# Substitutions in a minibinder against a Sel1 repeat protein

The target is a Sel1 repeat family protein from Ponticaulis.

Target sequence: MNEAQALFETARRIAAVAESEEELTTAAGLMRQSAELGHGAAAGAFGTMVMRGQGVASDPELALRYWTQAALDGADADSAFRLGMACRDGLICTQDLAAALAWFLLARDLLHDVVLPDIDSLQYEMDEATRAEAYSLYDHLRENSEHLR

Starting binder: MSKKKYKVVLVINESNGKAYIDVYVKFEDSDDEDDWHLVYDSSYRGGLDAEEVEELVGEEENEKVLDEDEAKELIEKLRKLK

The two are predicted to dock like this:
Amino acid sequence: MNEAQALFETARRIAAVAESEEELTTAAGLMRQSAELGHGAAAGAFGTMVMRGQGVASDPELALRYWTQAALDGADADSAFRLGMACRDGLICTQDLAAALAWFLLARDLLHDVVLPDIDSLQYEMDEATRAEAYSLYDHLRENSEHLR
Amino acid sequence: MSKKKYKVVLVINESNGKAYIDVYVKFEDSDDEDDWHLVYDSSYRGGLDAEEVEELVGEEENEKVLDEDEAKELIEKLRKLK
């Protein structure tokens, strides 16, 4: 077991049974360390803790950066899915339906045998120009994905 | 064809009154305990109102396993909260 994986598993165990902010702070610190060593799921998990203010101060912009790292460098489909939802709703960032579709398409590629109805429903809302923009961005995301290119 | 099971994870933050709910899917024939994939996420929305979610989900533990029909019904109800 490499160091990044061991940190991730320890952080996950602590978070699962945490009953205090101090325990959550410990889990968040270990999750961040695992992410810094290149662990994709840990980057996604830390981003989610940052989004929710669990053991760290809430910081939506930082959370989006960690989710992006997790999706592109770590092959973390959950982070790609969260980015798609964030771009679609526009509550923590400016709404961008092309980016939302691009992230959902990336998430689909990282997920085997799982249907994402969000792709079809989102495309119904789009005009042709926005859909073309989404596929262009999706191509770019794939080119920058360490695991899909 | 319906060889999927779903996991609902609920986190309630009492200090801000928000509930964060994730729904994951896994194929029942998967050997990997970590082979859960996210199919619903509320956290990017700033969370959901904790009282409304508790009325919908009940007093259950922070994790609950559902079959496909139960999960689809829950996700549909959660989307109607907004």

All structures and binding outcomes here are computed by a model, and none is measured experimentally.

## 1. D22T and L38K

In the starting binder, the first reference, D22 forms salt bridges with target R52 and R82. L38 lies against target D78, F81 and R82, its backbone hydrogen-bonded to D78. What follows from D22T with L38K?

Prediction: This mutant is far less likely to bind, by the model, and is dropped. It has no reliable placement. Removing an acid and adding a base near target arginines could each be responsible.

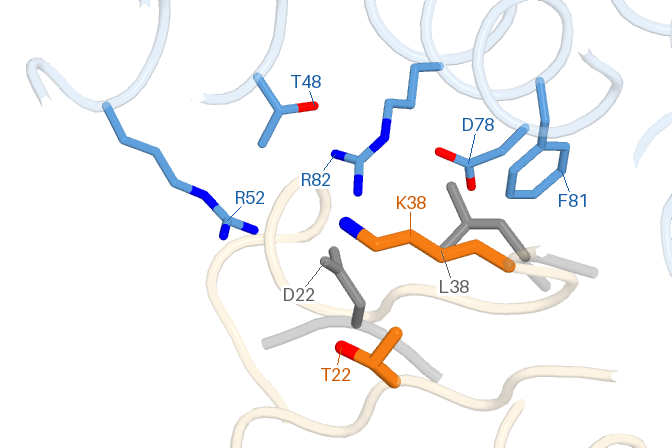
D22T and L38K near target R52, D78, F81 and R82, with old side chains gray, new ones orange and target residues blue. Each close-up shows one of several predicted models, with close polar atoms joined by dashes; the text counts only contacts that most of the models share.

## 2. Y44H

Binder loop residue Y44 touches target M85 and hydrogen-bonds to D89. How does Y44H compare?

Prediction: Predicted affinity is about the same, so the reference stays. Histidine keeps both interactions and adds target A86, apparently filling the same role.

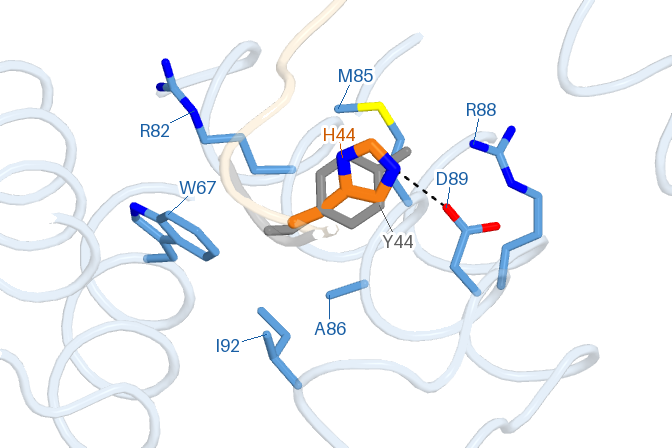
Y44H with target M85, A86 and D89.

## 3. Y24W

On the binder's second strand, Y24 grazes target D78 and R82. What does Y24W do?

Prediction: No real change in affinity is expected, and Y24 stays. The larger ring rests against target D78, and binder V11 reaches target Q54, but these contacts seem to add little.

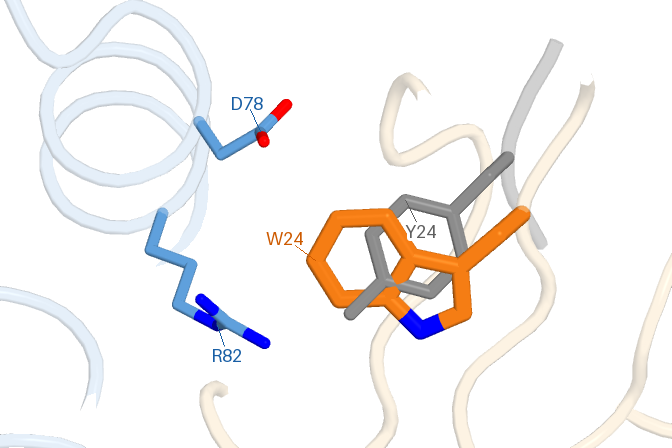
Y24W with target D78 and R82.

## 4. Y20F

Binder Y20, on the same strand, leans against target R52. What is the effect of Y20F?

Prediction: The substitution is computed to be neutral and is not kept. Phenylalanine preserves the contact, suggesting that the hydroxyl is dispensable.

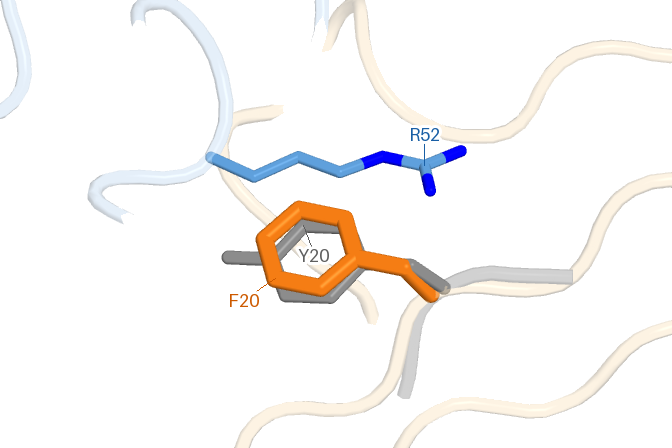
Y20F beside target R52.

## 5. L38M and Y40D

On the binder's third strand, L38 meets target D78, F81 and R82, while Y40 skims F81. How does L38M with Y40D fare?

Prediction: The mutant is predicted to bind about as tightly as the reference, which stays. M38 covers the same patch, its backbone now bonding to target H112, and D40 brushes F81 and M85. Other contacts come and go, including a lost salt bridge from binder D22 to target R82. Flexible, hydrophobic methionine plausibly stands in for leucine.

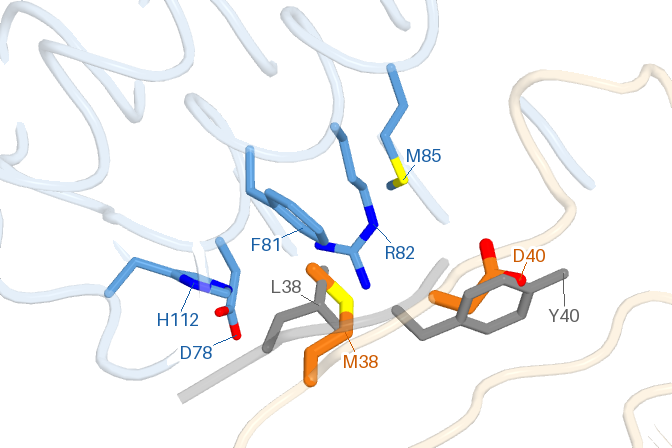
L38M and Y40D with target D78, F81, R82, M85 and H112.

## 6. F27L and R45Q

In the binder's loops, F27 touches target D113 and R45 touches target L91. What happens with F27L and R45Q?

Prediction: Predicted affinity hardly moves, and neither is kept. L27 has no lasting contact and Q45 only grazes L91. Binder V25 and D34 also lose target V114 and R12, respectively, so these contacts are probably peripheral.

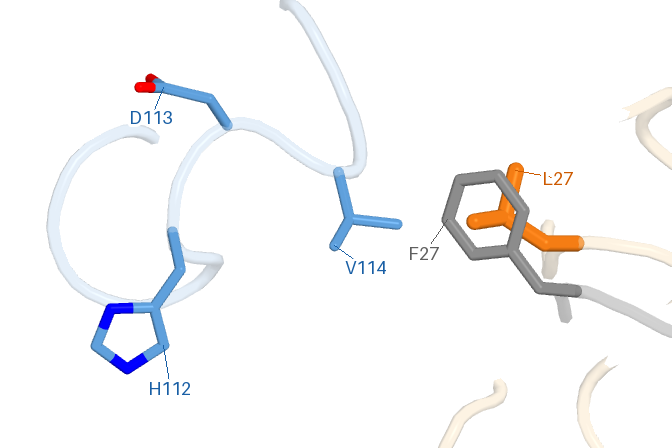
F27L near target H112, D113 and V114.

## 7. S43I and Y44L

Binder S43 hydrogen-bonds to target R52, while Y44 touches target M85 and bonds to D89. What do S43I and Y44L do together?

Prediction: They are expected to reduce affinity sharply and are discarded. The model cannot place the binder with confidence. Neither new side chain can hydrogen-bond, a likely cause, though their effects cannot be separated.

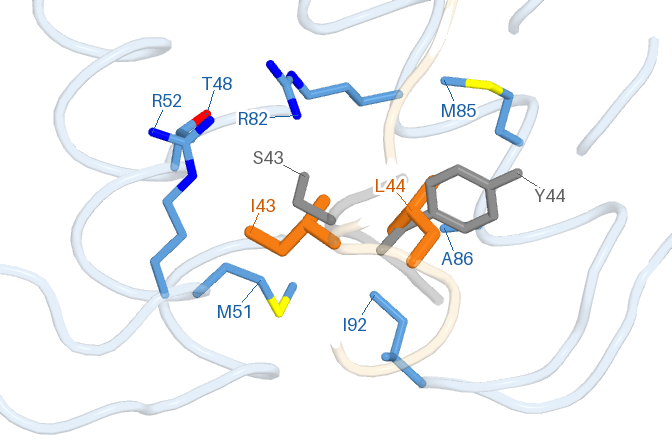
S43I and Y44L near target R52, R82 and M85.

## 8. Y20L and L38F

Binder Y20 lies against target R52, and L38 against target D78, F81 and R82. How does Y20L with L38F compare?

Prediction: The pair is computed to be strongly unfavorable, and the reference stays. No dependable complex emerges. A rigid ring may crowd position 38, or R52 may need an aromatic partner.

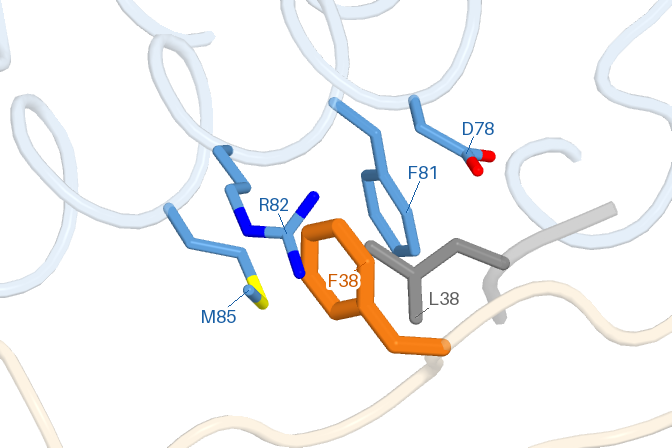
L38F with target D78, F81, R82 and M85.

## 9. F27N and Y40M

Binder F27 contacts target D113, and Y40 lightly touches target F81. What comes of F27N with Y40M?

Prediction: Predicted affinity is higher, and this mutant becomes the reference. N27 makes no steady contact, M40 brushes target F81 and M85, and binder D41 gains M85. The V25 and D34 contacts disappear again. Asparagine may suit an exposed loop and methionine the hydrophobic patch, but neither is tested alone.

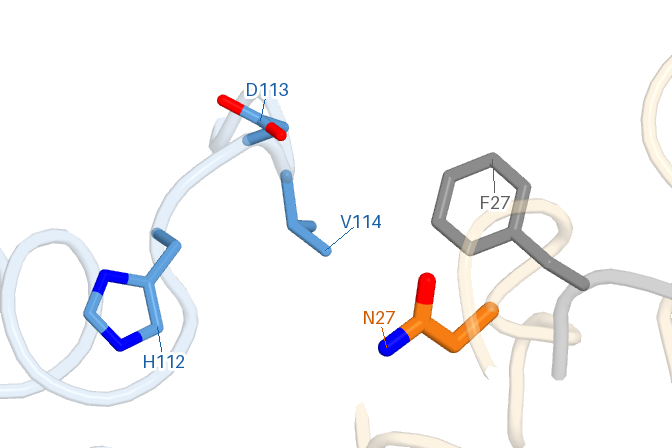
F27N near target H112, D113 and V114.

## 10. R79H

In the binder's second helix, R79 forms a salt bridge with target D118 but sits near positively charged target R88. What does R79H change?

Prediction: Affinity is expected to stay about level, so R79 remains. Histidine only grazes R88. Losing the salt bridge may be offset by relief from repulsion.

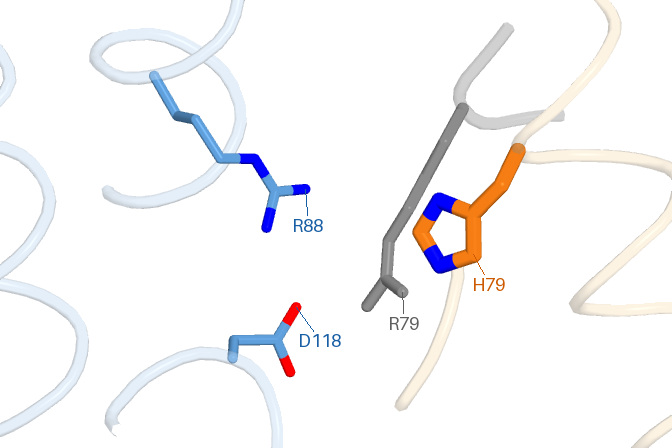
R79H with target R88 and D118.

## 11. H37F

On the binder's third strand, H37 rests against target L111 and V114. How does H37F fare?

Prediction: The mutant is about as likely to bind, by the model, and is set aside. Phenylalanine keeps both contacts, while binder D41 loses target M85. A more hydrophobic ring seems to offer no advantage.

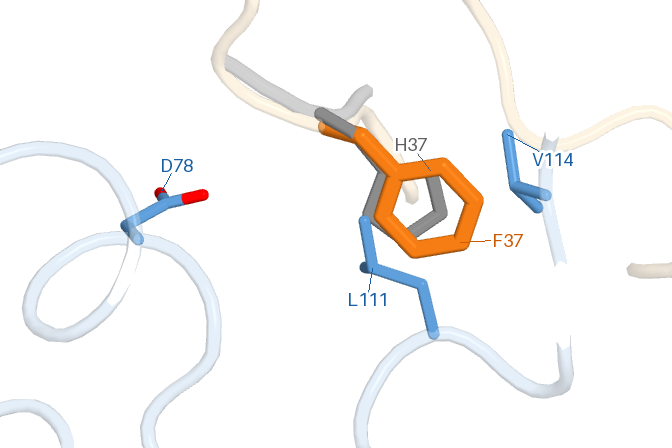
H37F with target D78, L111 and V114.

## 12. H37E

What if the same binder histidine, against target L111 and V114, undergoes H37E?

Prediction: Predicted affinity is again similar, and H37 stays. Glutamate finds no steady partner and the binder shifts. Binder S43, Y44 and R79 gain target W67, A86 and R88, respectively, perhaps compensating as L38 and D22 lose some contacts.

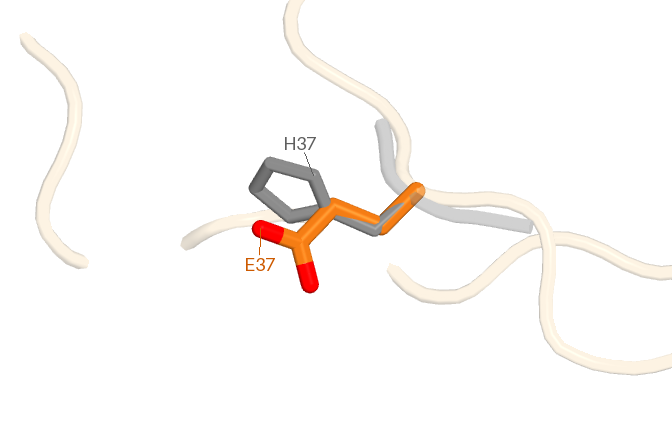
H37E, with the old binder overlaid on the new pose.

## 13. R45K

In the current reference, binder R45 forms a salt bridge with target D89. What is the effect of R45K?

Prediction: The mutant is predicted to bind more tightly and becomes the reference. K45 lies against target L91 instead, and binder M40 settles against target M85 as D41 leaves it. Better hydrophobic packing may contribute, though the contacts do not clearly explain the gain.

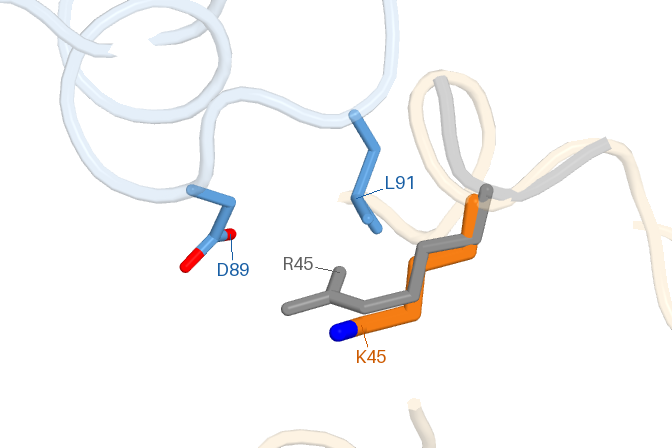
R45K with target D89 and L91.

## 14. M40R

Binder M40 now sits against target M85. What does M40R do?

Prediction: It is expected to reduce affinity, so M40 stays. Arginine keeps M85 and adds a salt bridge to target D118, but binder S43 and K45 lose packing with target R52 and L91, respectively. The new ion pair may not repay the disturbance to that loop.

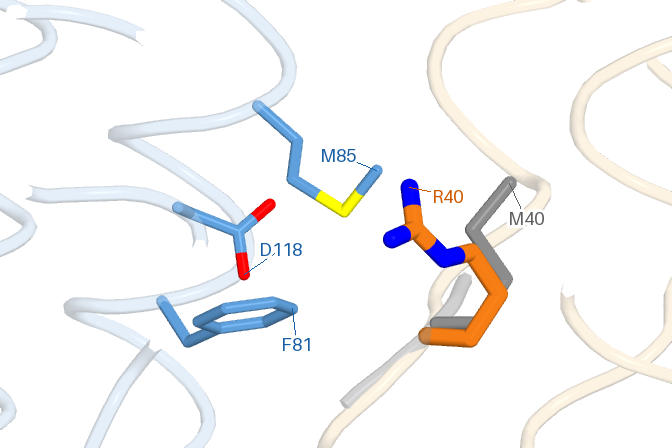
M40R with target F81, M85 and D118.

## 15. Y44S

Binder Y44 now touches target M85, D89 and I92, and hydrogen-bonds to D89. How does Y44S compare?

Prediction: Predicted affinity is much higher, making this the new reference. Serine retains M85 and the D89 hydrogen bond. Binder K45 moves against D89, while S43 loses packing with target R52. A small polar side chain may let the loop seat better while keeping the bond that tyrosine and histidine also make.

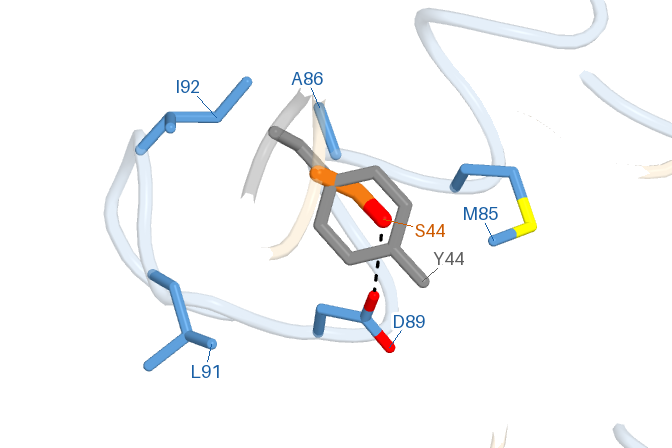
Y44S with target M85, A86, D89, L91 and I92.

## 16. R79F

Binder R79 still pairs with target D118, close to target R88. What follows from R79F?

Prediction: The substitution is computed to be unfavorable and is dropped. F79 has no steady contact. Binder Y24 gains a hydrogen bond to target R82, but M40 and K45 lose packing with target M85 and D89, respectively. Since histidine was tolerated in an earlier reference, the lost salt bridge is probably not the whole cause, and a polar residue may simply suit this site.

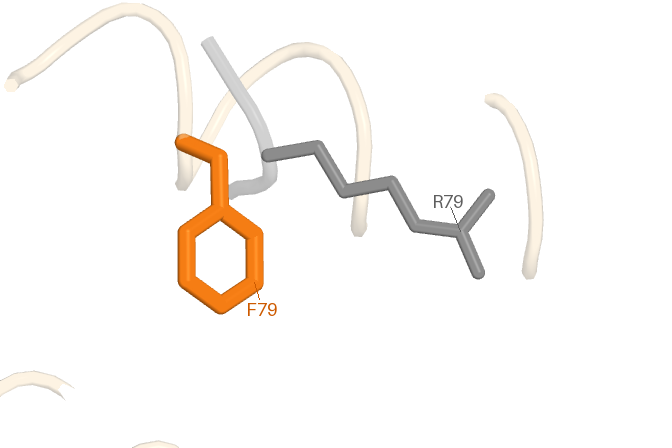
R79F, with the old binder overlaid on the new pose.

## 17. L38A

Binder L38 lies against target D78, F81 and R82, with a backbone hydrogen bond to D78. What happens with L38A?

Prediction: The mutant is predicted to bind far more weakly, and L38 stays. A38 makes backbone bonds to target D78 and H112 but packs only against F81. Despite new contacts elsewhere, binder H37 loses target L111 and V114, and binder N13 loses target G53. Alanine is probably too small to fill the site.

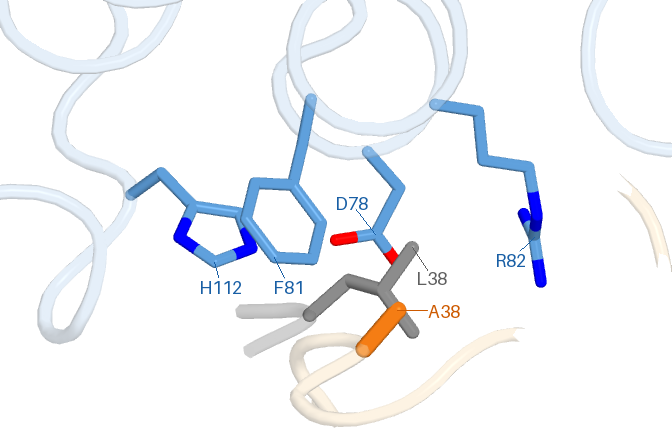
L38A with target D78, F81, R82 and H112.

## What the predictions favor

The best design is mutant 15, carrying F27N, Y40M, Y44S and R45K. Its predicted affinity is far higher than that of the starting binder, and its interface is modelled with confidence.

Final binder: MSKKKYKVVLVINESNGKAYIDVYVKNEDSDDEDDWHLVMDSSSKGGLDAEEVEELVGEEENEKVLDEDEAKELIEKLRKLK

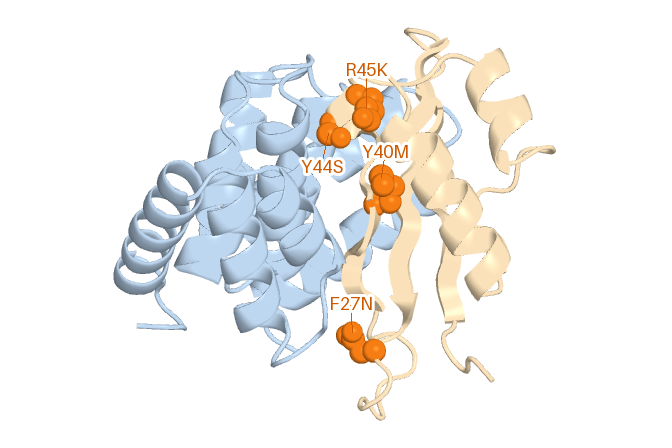
The final complex, with the target pale blue, the binder pale orange and the substituted side chains as orange spheres.

The predictions favor a medium-sized hydrophobic side chain at binder position 38, against target D78, F81 and R82. Leucine fits, and methionine appears tolerated. Target R52 and R82 are met by the acids at binder 22 and 41, although 41 is never varied. R52 also receives an aromatic ring from position 20 and hydrogen bonds from N13 and S43.

Around target M85 and D89, the model prefers methionine at binder 40, a small hydrogen-bonding residue at 44, and lysine at 45, which forms a salt bridge with D89 in the final complex. Position 79 appears to suit a polar residue, while 24, 27 and 37 seem more permissive.

The substitutions to avoid, by these predictions, are L38A, M40R and R79F, along with the pairs D22T with L38K, Y20L with L38F, and S43I with Y44L, whose members cannot be blamed individually.